Nanobody edits and predicted binding to an ASCH domain-containing protein

The target was an ASCH domain-containing protein from Nostocales.

Target sequence: MKAISLWQPWASLIPLGMKQVETRHWSTRYKGDLLICSARRDNSSQETYFYEVVKPINPKLTYNDFPFGMAVAVVNLKNCLLMTNELISKQTSLEISLGLWEVGRYAWMFDNIRPIKPFEVIGRQGLFEVNFNG

Starting nanobody, numbered sequentially along the chain: EVQLVESGGGLVQAGESLRLSCAASGSVQNLAFMGWYRQPPGKQREGVAAILIVGTTWYAESVKGRFAISKANAKNTVYLQMNSLRPEDTAVYYCKVRNFYDEYWGQGTQVTVSS

All structures were predicted, and all binding changes were computed from them rather than measured.

Round 1 changed the binder's Leu52 to Phe in CDR2 and Tyr101 to Gly in CDR3, and the variant ranked far lower than the start. Leu52 had touched target Val53, Pro56 and Ile57, whereas the larger ring reached only Pro56, suggesting a poor fit against that helix. Gly101 gave up a marginal contact, and the binder's framework Tyr37 lost its hydrogen bond to target Glu52. Neither edit was kept.

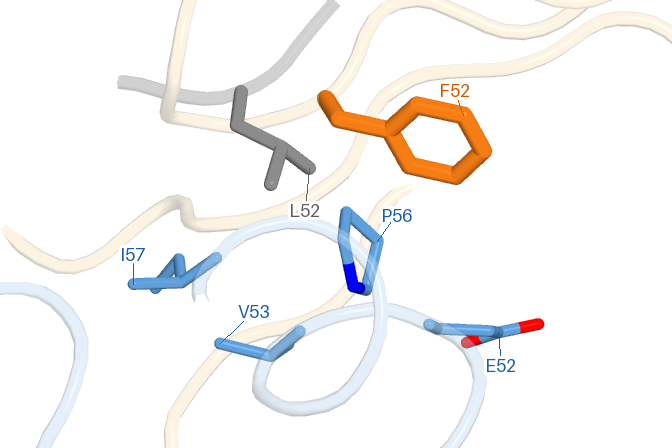
Leu52 to Phe beside target Glu52, Val53, Pro56 and Ile57, with the old side chain gray, the new one orange and target residues blue. These views use one predicted model apiece and draw its polar contacts as dashes; a bond that most other predictions lack is treated as absent in the text.

In round 2, Phe33 to Tyr in CDR1 and Glu103 to Pro in CDR3 were predicted to strengthen binding. Either ring at position 33 lay against target Glu52, and position 103 made no steady contact before or after. However, binder Tyr101 newly met target Trp10 and Ser45 and hydrogen-bonded to Asn43. Proline may have restrained CDR3 in a useful shape, although the edits were not separated. This variant became the parent sequence.

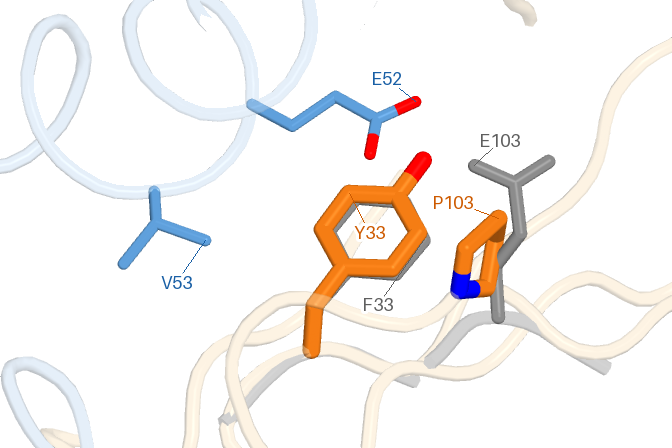
Phe33 to Tyr and Glu103 to Pro, with target Glu52 and Val53.

Round 3 paired Tyr33 to Gly with Thr56 to Ile in CDR2 and ranked far lower than the parent sequence. Ile56 added target Ile57 to its contact with Pro56, but glycine left no side chain against target Glu52. Binder Tyr101 also lost target Trp10 and Asn43, and these losses apparently outweighed the gain.

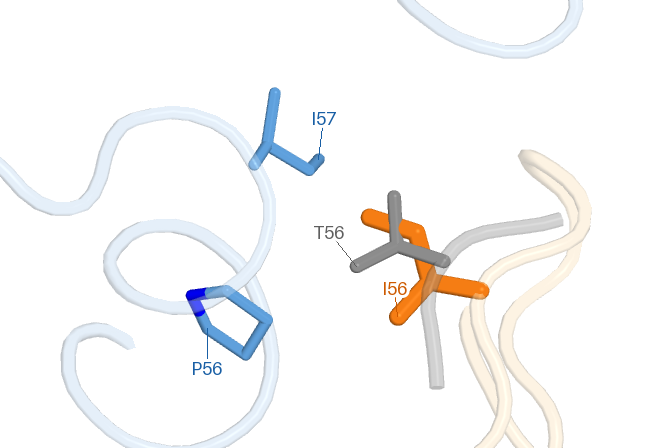
Thr56 to Ile near target Pro56 and Ile57.

Ile53 to Arg in CDR2 and Asn99 to Arg in CDR3 ranked higher in round 4. Asn99 had only grazed target Leu100 and Glu102, while the longer, positive Arg99 formed a salt bridge with Glu102. Arg53 retained target Ser93 and Ile96 but lost Ser97. The new charge pair offered a plausible explanation, though neither edit was tested alone. Both entered the parent sequence.

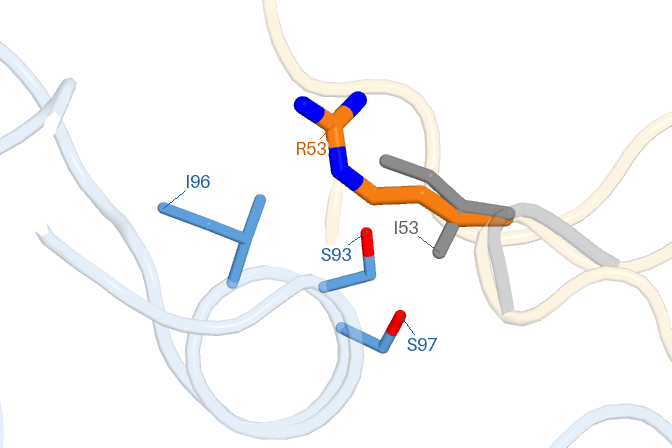
Ile53 to Arg beside target Ser93, Ile96 and Ser97.

Round 5, Leu52 to Gly with Phe100 to Arg in CDR3, was predicted to weaken binding greatly. The variant could not be placed reliably on the target, so its contacts were unknown. Phe100 had nestled among target Trp10, Tyr49, Leu98, Gly99 and Leu100, so the edits probably removed two hydrophobic anchors at once.

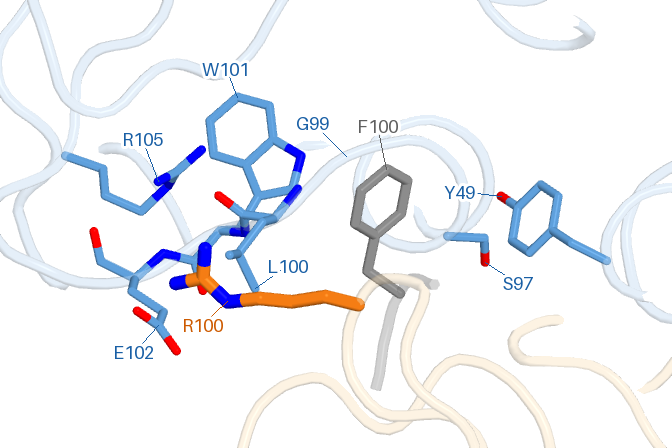
Phe100 to Arg, laid onto the parent sequence's pose, near target Tyr49, Leu100 and Arg105.

With Tyr33 to Ile and Phe100 to Leu, round 6 ranked far lower. The binder's new Leu100 touched the same residues as phenylalanine, and Ile33 added target Val53 while retaining Glu52. Binder Tyr101 lost target Tyr49 and a hydrogen bond to the Gln46 backbone. These shifts did not readily explain so large a drop, although the loss of flat aromatic surfaces may have mattered.

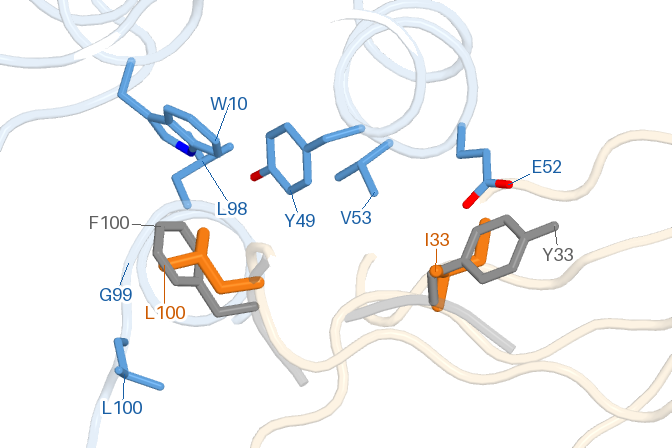
Phe100 to Leu and Tyr33 to Ile, with target Trp10, Tyr49, Glu52 and Val53.

Round 7 combined Leu52 to Phe with Tyr101 to Phe, and predicted binding weakened sharply. Phe52 touched target Glu52 and Pro56 but again missed Val53 and Ile57. Phe101 preserved the ring contacts but, lacking a hydroxyl, made neither hydrogen bond to target Asn43 and Gln46.

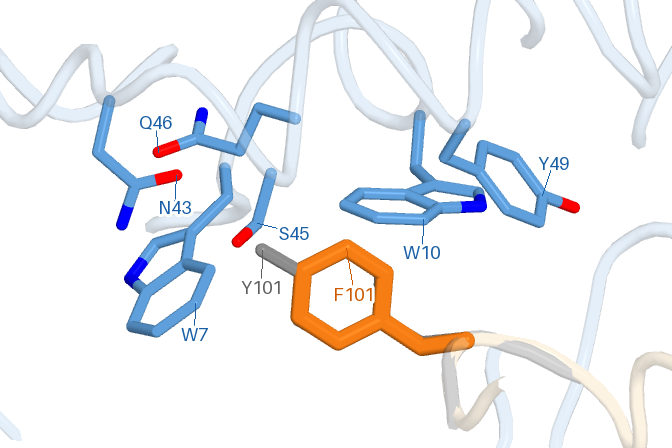
Tyr101 to Phe among target Trp10, Asn43, Ser45, Gln46 and Tyr49.

In round 8, Arg53 to Gln and Val54 to Pro, both in CDR2, ranked lower. Val54 had rested against target Ile57, Ser93 and Leu94, whereas proline held no steady contact. Gln53 lost target Ile96 and only brushed Ile57 and Ser93. Proline's constrained backbone may have drawn the loop away from this largely nonpolar surface.

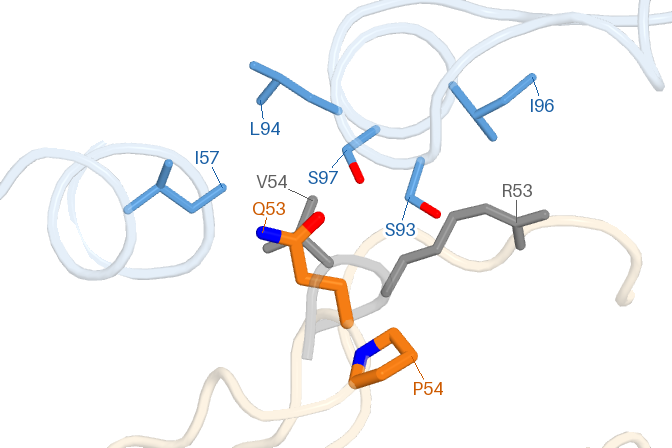
Arg53 to Gln and Val54 to Pro near target Ile57, Ser93, Leu94 and Ile96.

Ala32 to Phe in CDR1 and Arg98 to Leu in CDR3 ranked far lower in round 9, with no dependable model of the complex. In the parent sequence, Ala32 sat against target Ser97, while Arg98 lay along target Tyr49 and formed a salt bridge with Glu52. Crowding by the ring, loss of the charge, or both could have been responsible.

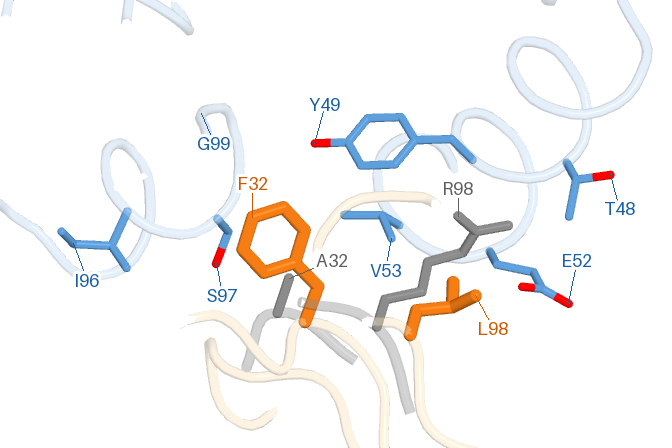
Arg98 to Leu and Ala32 to Phe, with target Tyr49, Glu52 and Ser97.

Round 10 changed Asn30 to Gly in CDR1 and Phe100 to Gly, which was predicted to weaken binding. Gly30 lost the hydrogen bond to the backbone of target Trp101, and Gly100 only skimmed the patch that phenylalanine had filled. Binder Tyr101 also lost its hydrogen bonds, perhaps because the loop had become more flexible.

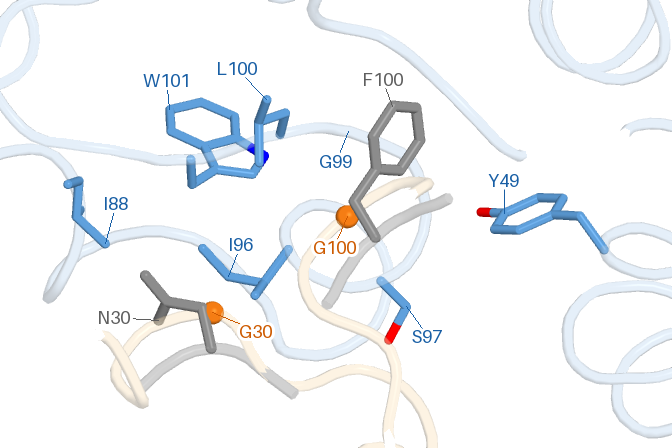
Phe100 to Gly and Asn30 to Gly near target Tyr49, Ile96, Leu100 and Trp101.

Phe100 to Ile and Tyr101 to Val ranked lower in round 11. Ile100 kept most of the earlier contacts but missed target Leu98, and Val101 touched only target Trp10, with no hydrogen bonds. The branched side chains seemed too short to cover the same surface as the rings.

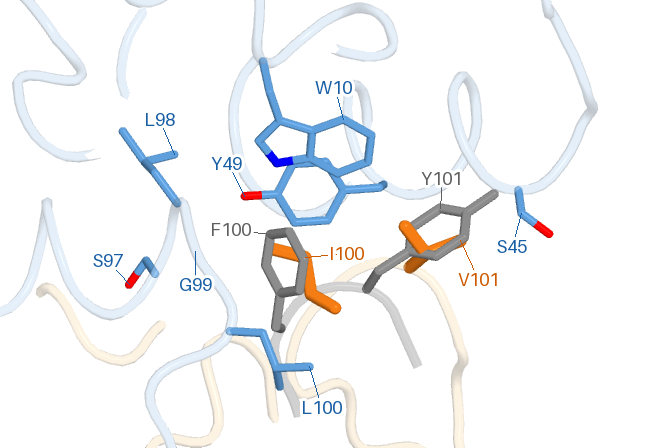
Phe100 to Ile and Tyr101 to Val beside target Trp10, Ser45, Tyr49 and Leu98.

Round 12 joined Leu52 to Phe with Arg53 to Tyr and ranked far lower. Phe52 once more lost target Val53 and Ile57, Tyr53 kept target Ser93 but not Ile96, and binder Thr56 left target Pro56. The recurring pattern suggested that leucine fitted this helix better, although Phe52 always came with another edit.

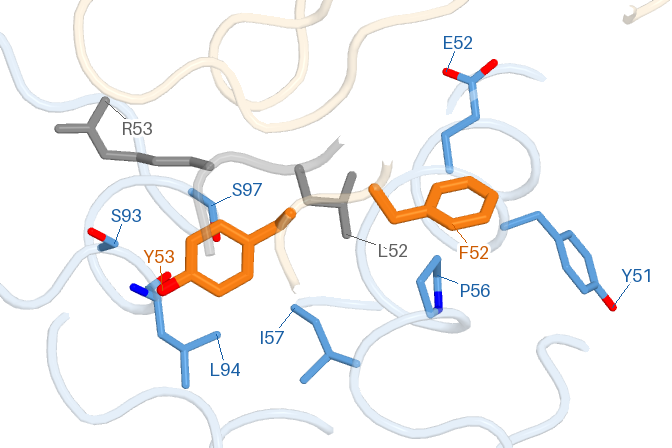
Leu52 to Phe and Arg53 to Tyr, with target Glu52, Pro56, Ile57 and Ser93.

In round 13, Tyr33 to Asp and Arg53 to Tyr were predicted to weaken binding greatly. Asp33 put a negative charge near target Glu52, where the ring had been. Because Tyr53 retained both target Ser93 and Ile96 this time, repulsion between the acids was the more evident explanation.

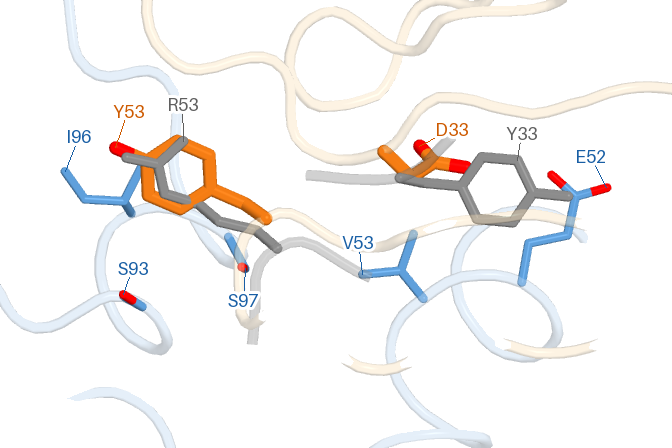
Arg53 to Tyr and Tyr33 to Asp near target Glu52, Ser93 and Ile96.

Round 14, Val54 to Leu with Phe100 to Gln, ranked far lower. Leu54 met the same target residues as valine. Gln100 gained a hydrogen bond to the backbone of target Leu100 but lost Tyr49 and Leu98, suggesting that a polar bond was a poor exchange for hydrophobic contact.

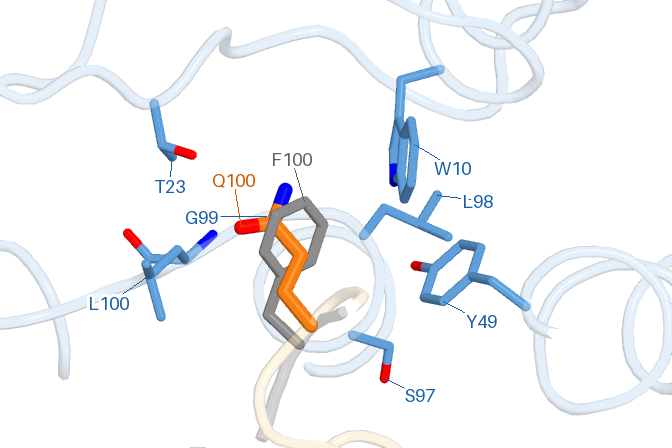
Phe100 to Gln among target Trp10, Tyr49, Leu98, Gly99 and Leu100.

Asn30 to Tyr and Arg53 to Leu left predicted binding essentially unchanged in round 15. Tyr30 traded the hydrogen bond to target Trp101 for contact with Ile88, while Leu53 touched target Ser93 and Ile96 as arginine had. Both positions appeared to allow some variation, unless opposing effects cancelled. The parent sequence was retained.

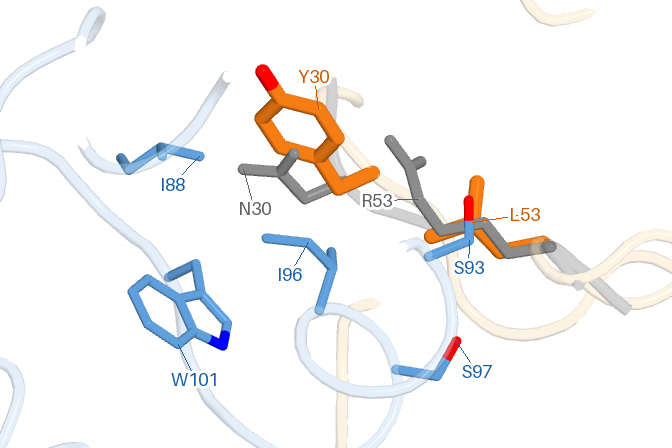
Arg53 to Leu and Asn30 to Tyr, with target Ile88, Ser93, Ile96 and Trp101.

Round 16 changed Val54 to Ile and Phe100 to Arg, and the variant ranked far lower. Ile54 preserved valine's contacts. Arg100 remained against only target Leu100 and brought its charge close to target Arg105, probably adding repulsion to the loss of hydrophobic contact.

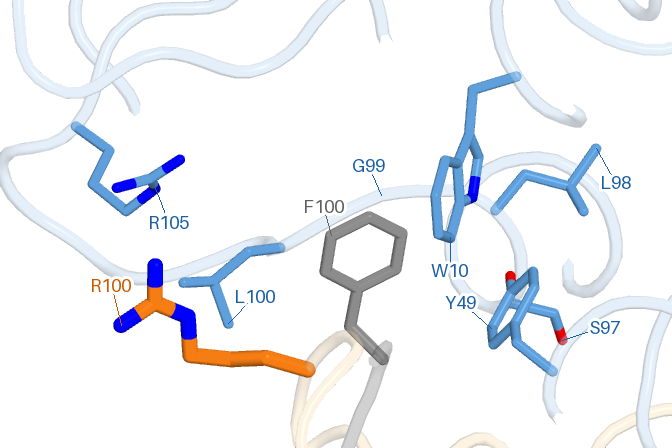
Phe100 to Arg beside target Trp10, Tyr49, Leu100 and Arg105.

The best design was the parent sequence established in round 4, carrying Phe33 to Tyr, Ile53 to Arg, Asn99 to Arg and Glu103 to Pro. It ranked higher than the start, and its interface was predicted with confidence.

Final nanobody: EVQLVESGGGLVQAGESLRLSCAASGSVQNLAYMGWYRQPPGKQREGVAAILRVGTTWYAESVKGRFAISKANAKNTVYLQMNSLRPEDTAVYYCKVRRFYDPYWGQGTQVTVSS

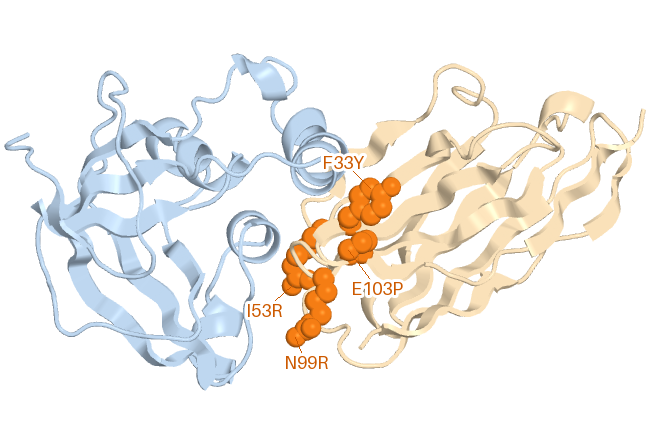
The whole final complex, with the target pale blue, the binder pale orange and side chains that differ from the start as orange spheres.

Because edits came in pairs, preferences at single positions remained inferences. The predictions favored two aromatic residues in the binder's CDR3: Phe100 in the hydrophobic patch around target Trp10, Tyr49 and Leu98, and Tyr101 for its ring contacts and hydrogen bonds to target Asn43 and Gln46. In CDR2, they favored aliphatic side chains, with Leu52 against target Val53, Pro56 and Ile57, and Val54 reaching target Leu94. Binder positions 30 and 53 appeared more tolerant.

The predictions also favored complementary partners for the target's acids. Binder Tyr33, Tyr37, Lys96 and Arg98 surrounded target Glu52 with a ring, a hydrogen bond and salt bridges, while binder Arg99 paired with target Glu102. They disfavored binders with phenylalanine or glycine at 52, proline at 54, a nonaromatic or acidic residue at 33, bulk at 32 combined with loss of Arg98, or any tested replacement of Phe100 or Tyr101.